User: My target is an ArsC family protein from Alphaproteobacteria. The site combines a cysteine-bearing loop with a nearby loop and helix rich in basic residues.

Target: MSLTVYGLKNCETCRKAMTALSEGGRNPAFVDIRAEPSVAGLIPGWIRAVGEAKIVNRASMTWRKLSDEDKARADDAGKLAGLLDEHRTLIKRPVIVTGSTVHVGWTKAVQAELGV

Starting minibinder: QFQMYQLGGPLTEEDRELYRELKDAAREANEGIPRSDPKFERKLERLAEKVVRAAAKRGKSRKQGEEIFEEIADNLINMFEGEEEDREAELRQ

Computed backbone of the complex, before any changes:
Amino acid sequence: MSLTVYGLKNCETCRKAMTALSEGGRNPAFVDIRAEPSVAGLIPGWIRAVGEAKIVNRASMTWRKLSDEDKARADDAGKLAGLLDEHRTLIKRPVIVTGSTVHVGWTKAVQAELGV
Amino acid sequence: QFQMYQLGGPLTEEDRELYRELKDAAREANEGIPRSDPKFERKLERLAEKVVRAAAKRGKSRKQGEEIFEEIADNLINMFEGEEEDREAELRQ
């Protein structure tokens, strides 16, 4: 069963997740969400799996700098995936995919679900 | 301990201290100061200028330096948001 961690190399939370999953024997793959073009096609599925509220980091500097028009895109189901693709640092990290299950963040709940 | 590798080249001690300041500011905001607080935003602006200056020493533009700052800040905010979520879950128990 493959396990993929989507995030950024310079994200401490993502690095903690990779270390813990590797040491736990999960053999995680890492994908840099800014470098990998195929992420654009994955974002809609992530949104469906966890919902807008869980995946959009409204506390981020990226969010604070968006125009009111762009912020409104986050509340429009037809525009959210495009917004996140245009500003990939709005995506809460890491996004961890194993089988059909999607997790967001490296909280204690996520760690427990992944057995680490 | 996320380092400022986006600046390129070897990090100076001044760069490492700047990262520590950024991390402390992000932690402080999550522990007691609302992120919309104007004083906190002014603090982030001053730190952003320090990052822009560090990037400029490496030949990067102001825009590049601002992007580096935003990425670092967003990663730190992402980290502390996760810690806050854990705290809230514990309080619901």

How are mutations in the binder judged?

Advisor: All structures and binding effects come from computed models of the complex, not from measurements. Each trial is compared with the incumbent, the best design so far.

User: What do D74→N and D86→H in helix 4 do?

Advisor: Predicted affinity decreases. D74 hydrogen-bonds to the backbone of target M61 and T62, and D86 to that of target K108. Carboxylates may suit these spots, but the variant cannot be placed reliably, so the start stays.

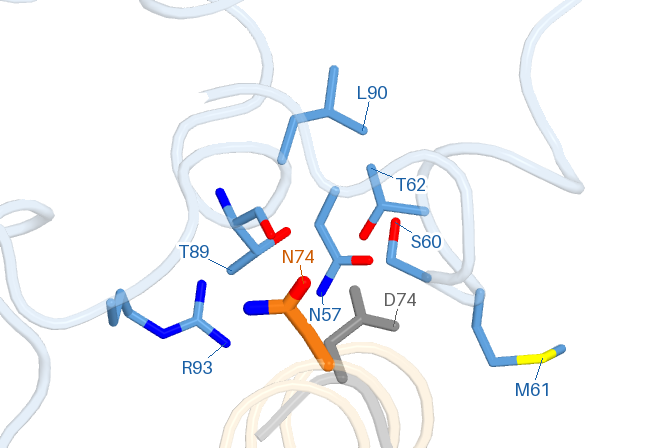
D74→N overlaid on the earlier pose near target M61 and T62, with the old side chain gray, the new orange and the target blue. Only one of the repeated predictions is pictured each time, with dashes for its possible hydrogen bonds; the text counts only contacts that most of the models share.

User: And N75→H with D86→L?

Advisor: The pair is predicted to bind much more weakly. N75 hydrogen-bonds to target N10 and R93, a bridge histidine may fit poorly. The new pose is uncertain, and losing D86 could also matter.

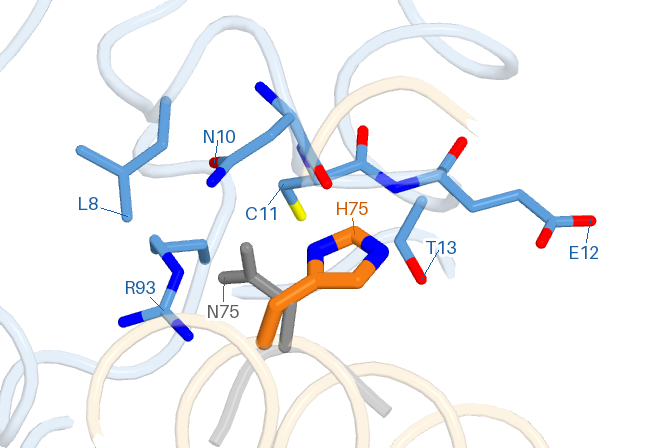
N75→H overlaid near target N10, C11 and R93.

User: What about N78→H with D86→M?

Advisor: Predicted affinity falls sharply, with no dependable pose. N78, also in helix 4, lies against target R93 and hydrogen-bonds to its backbone. A ring might disrupt that, though neither mutation is isolated.

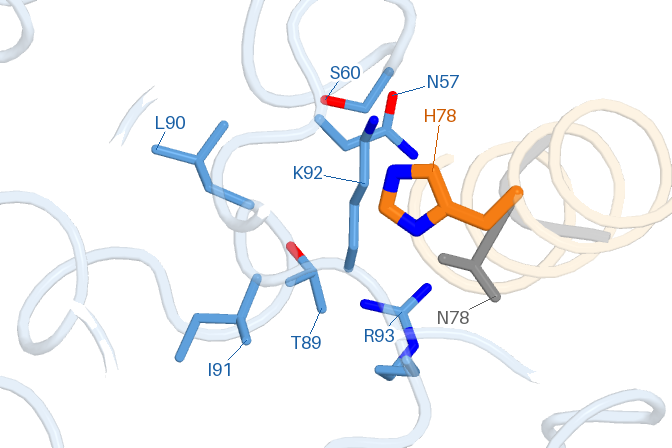
N78→H overlaid near target K92 and R93.

User: Y19→R in helix 2, with N75→I?

Advisor: Much weaker binding is predicted. Y19 only grazes target E12, while isoleucine cannot make N75's side-chain hydrogen bonds. That makes position 75 the likelier cause, although the geometry is unresolved.

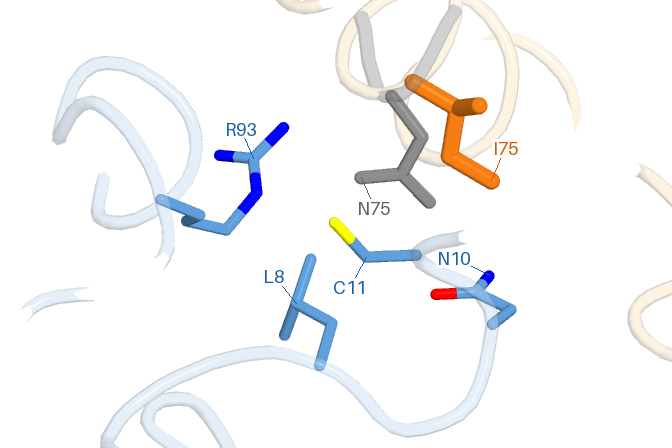
N75→I overlaid near target N10 and R93.

User: What does E70→V do alone?

Advisor: Predicted affinity increases greatly, making this the incumbent. E70 in helix 4 forms a salt bridge with target K65. Valine gives that up but rests against both K65 and target T62, and binder D74 gains contact with target T89. Compact nonpolar packing seems worth more here than the charge pair.

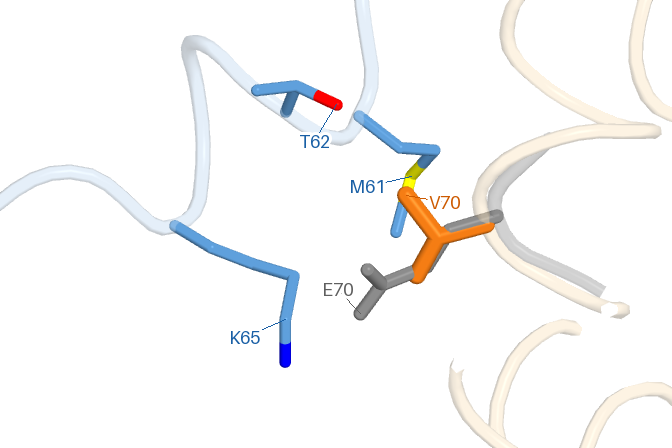
E70→V beside target M61, T62 and K65.

User: How about I33→G in a loop, F40→L and E41→M in helix 3, and E81→A in helix 4?

Advisor: This variant is predicted to bind more tightly, and all four carry forward. Unlike I33, G33 hydrogen-bonds through its backbone to target R64, as binder A29 now does too. M41 gives up a salt bridge to that arginine, A81 loses packing against target A59, and position 40 still has no lasting contact. Glycine may let the loop settle around R64, but the credit cannot be divided.

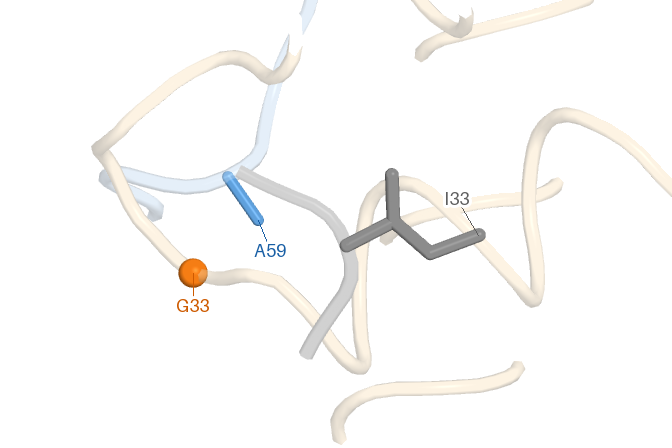
I33→G near target A59, with the old binder overlaid on the new pose.

User: F2→K and Y5→H in helix 1, plus D74→F and E85→W in helix 4?

Advisor: Predicted affinity drops steeply, and no trustworthy pose emerges. The mutations remove D74's side-chain hydrogen bonds, E85's salt bridge to target K54 and F2's ring beside target C11. Any could matter, whereas Y5 only brushes target N10.

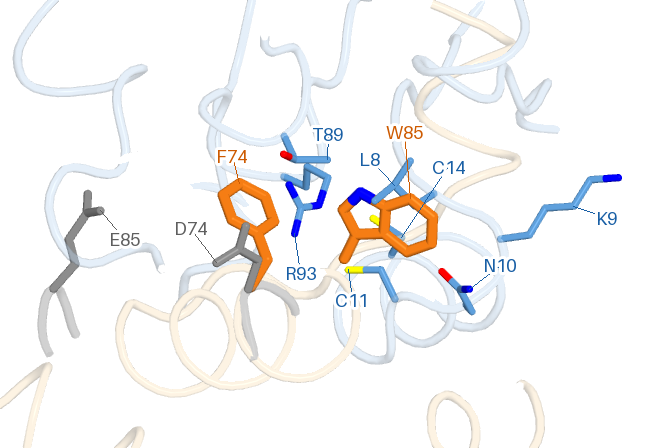
D74→F and E85→W overlaid, with target N10, T89 and R93.

User: G33→D and P34→D, with N75→W and N78→H?

Advisor: These are predicted to bind far more weakly. Both asparagines that hold target R93 become rings, and the loop loses its glycine and the proline touching target R58. With no reliable placement, crowding is only a guess.

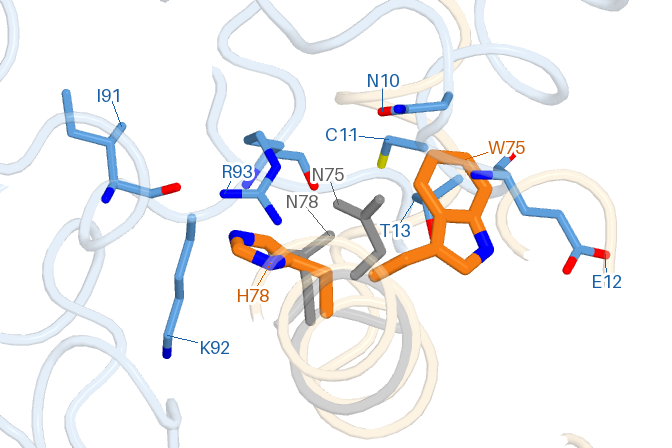
N75→W and N78→H overlaid near target N10, C11 and R93.

User: R35→W and S36→D in the loop, with M79→R and E85→H in helix 4?

Advisor: There is a large decrease in predicted affinity. W35 keeps the backbone bond to target R64, but D36 loses serine's bond to it, and H85 loses the bridge to target K54. R79 pairs with target E12 yet sits near target K16, whose like charge may offset the gain.

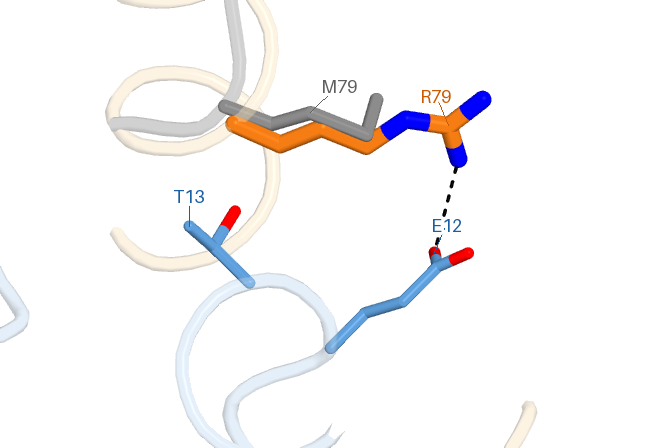
M79→R beside target E12 and T13.

User: Q6→L in helix 1 and G32→A in helix 2?

Advisor: Tighter binding is predicted, so this becomes the incumbent. L6 lies against target N10 as glutamine does, and A32 newly grazes target R64. Such small contact changes do not clearly explain the gain, though alanine may steady its helix.

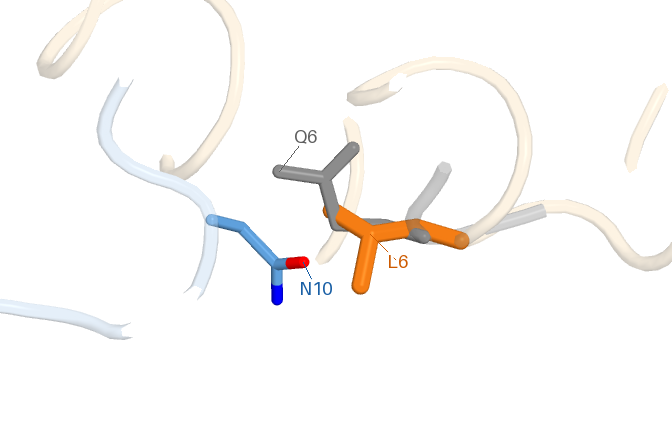
Q6→L beside target N10.

User: F2→D and L6→H, with F69→Y and E71→W in helix 4?

Advisor: Predicted affinity decreases greatly. W71 touches target L8 and R34 but forfeits glutamate's salt bridge to R34 and hydrogen bond to target N10. Binder N75 also loses its bond to N10. D2 trades packing for a bridge to target R15, H6 bonds to N10, and Y69 stays against target M61. The new polar contacts apparently cannot compensate.

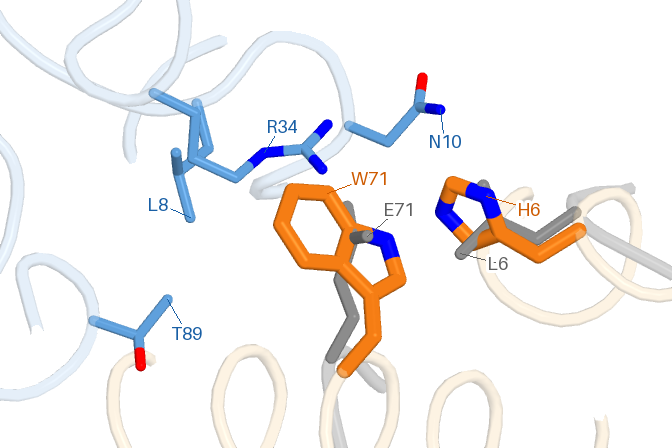
E71→W and L6→H with target L8, N10 and R34.

User: F2→E, with A73→T in helix 4?

Advisor: Predicted affinity is essentially unchanged, and the incumbent stays. E2 exchanges packing against target N10 and E12 for a salt bridge to target R15, while T73 meets target M61 more fully than alanine. Gains and losses may cancel.

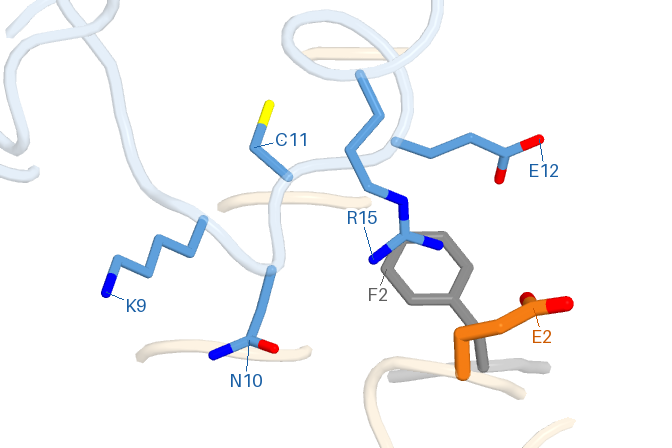
F2→E beside target N10, E12 and R15.

User: E71→H and E85→D?

Advisor: The variant is predicted to bind more weakly. H71 hydrogen-bonds to target R34 but lacks the salt bridge and the bond to target N10. D85 keeps its charge yet loses target K54, suggesting that reach matters too.

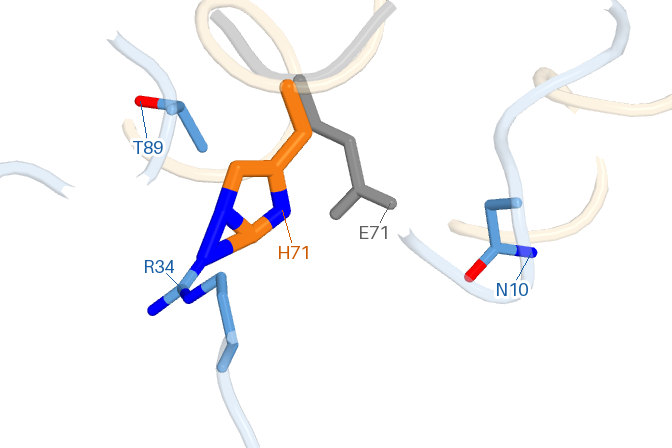
E71→H beside target N10 and R34.

User: E71→L, D74→F, I77→V and D86→L, all in helix 4?

Advisor: Far weaker binding is expected, with no credible pose. Three carboxylates that hydrogen-bond to the target become nonpolar, probably leaving their partners unsatisfied. Valine also trims the side chain resting on target A59 and S60.

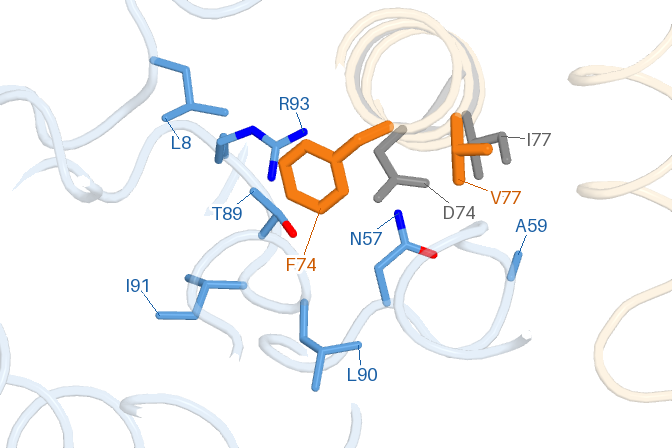
D74→F and I77→V overlaid near target A59, T89 and R93.

User: Q3→S in helix 1, with M79→E?

Advisor: Predicted binding stays about level, so neither is kept. Where Q3 simply touches target N10, S3 hydrogen-bonds to its backbone and to target E12, but binder E71 loses its bond to N10. E79 pairs with target K16 while approaching E12, mirroring arginine's charge conflict at this position.

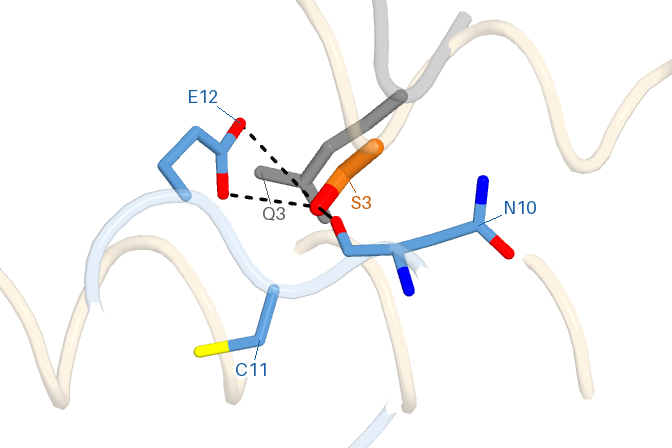
Q3→S beside target N10, C11 and E12.

User: What about A29→L in helix 2?

Advisor: Predicted affinity decreases. Leucine keeps the backbone bond to target R64 and adds packing against it and target M61. However, binder L44 loses contact with M61, and binder E71 its bond to target N10. The added bulk may displace useful contacts.

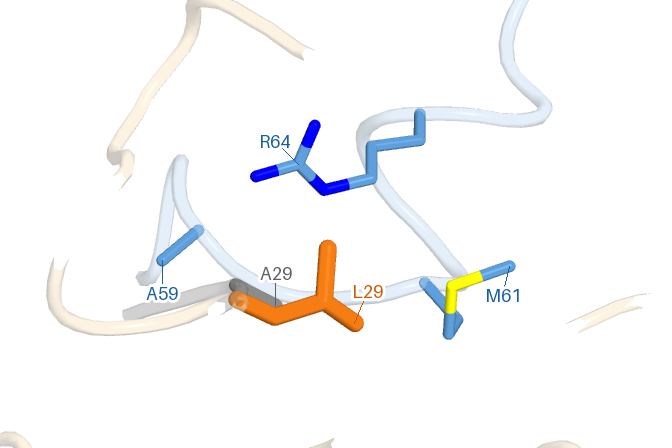
A29→L beside target A59, M61 and R64.

User: Which design comes out best?

Advisor: The one carrying Q6→L, G32→A, I33→G, F40→L, E41→M, E70→V and E81→A. It is predicted to bind much more tightly than the start, with a confidently modelled interface.

Its sequence: QFQMYLLGGPLTEEDRELYRELKDAAREANEAGPRSDPKLMRKLERLAEKVVRAAAKRGKSRKQGEEIFVEIADNLINMFAGEEEDREAELRQ

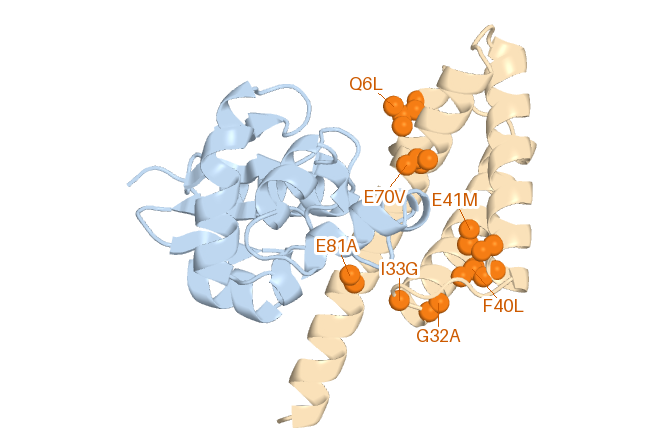
The final complex, with the target pale blue, the binder pale orange and side chains that differ from the start as orange spheres.

User: What does this target want from a binder?

Advisor: The predictions favor a largely polar helix 4. Binder D74 bonds to target M61 and T62, while binder N75 and N78 hold target R93. The binder's acidic E71 and E85 meet target R34 and K54, and its D86 and E90 meet target K108. Most evidence comes from combined mutations, so individual contributions are inferred.

Around these, the models favor nonpolar packing: binder V70 against target K65, I77 against target A59 and S60, and L44 and F69 against target M61. The binder's backbone at A29, G33 and R35 holds target R64, and small side chains appear to suit positions 29 and 33. Binder positions 2 and 3 seem more tolerant.

The predictions argue against rings or nonpolar replacements at binder 71, 74, 75 and 78, against giving up D86 or the reach of E85, and against extra bulk at 29. A new salt bridge alone is no assurance of higher predicted affinity.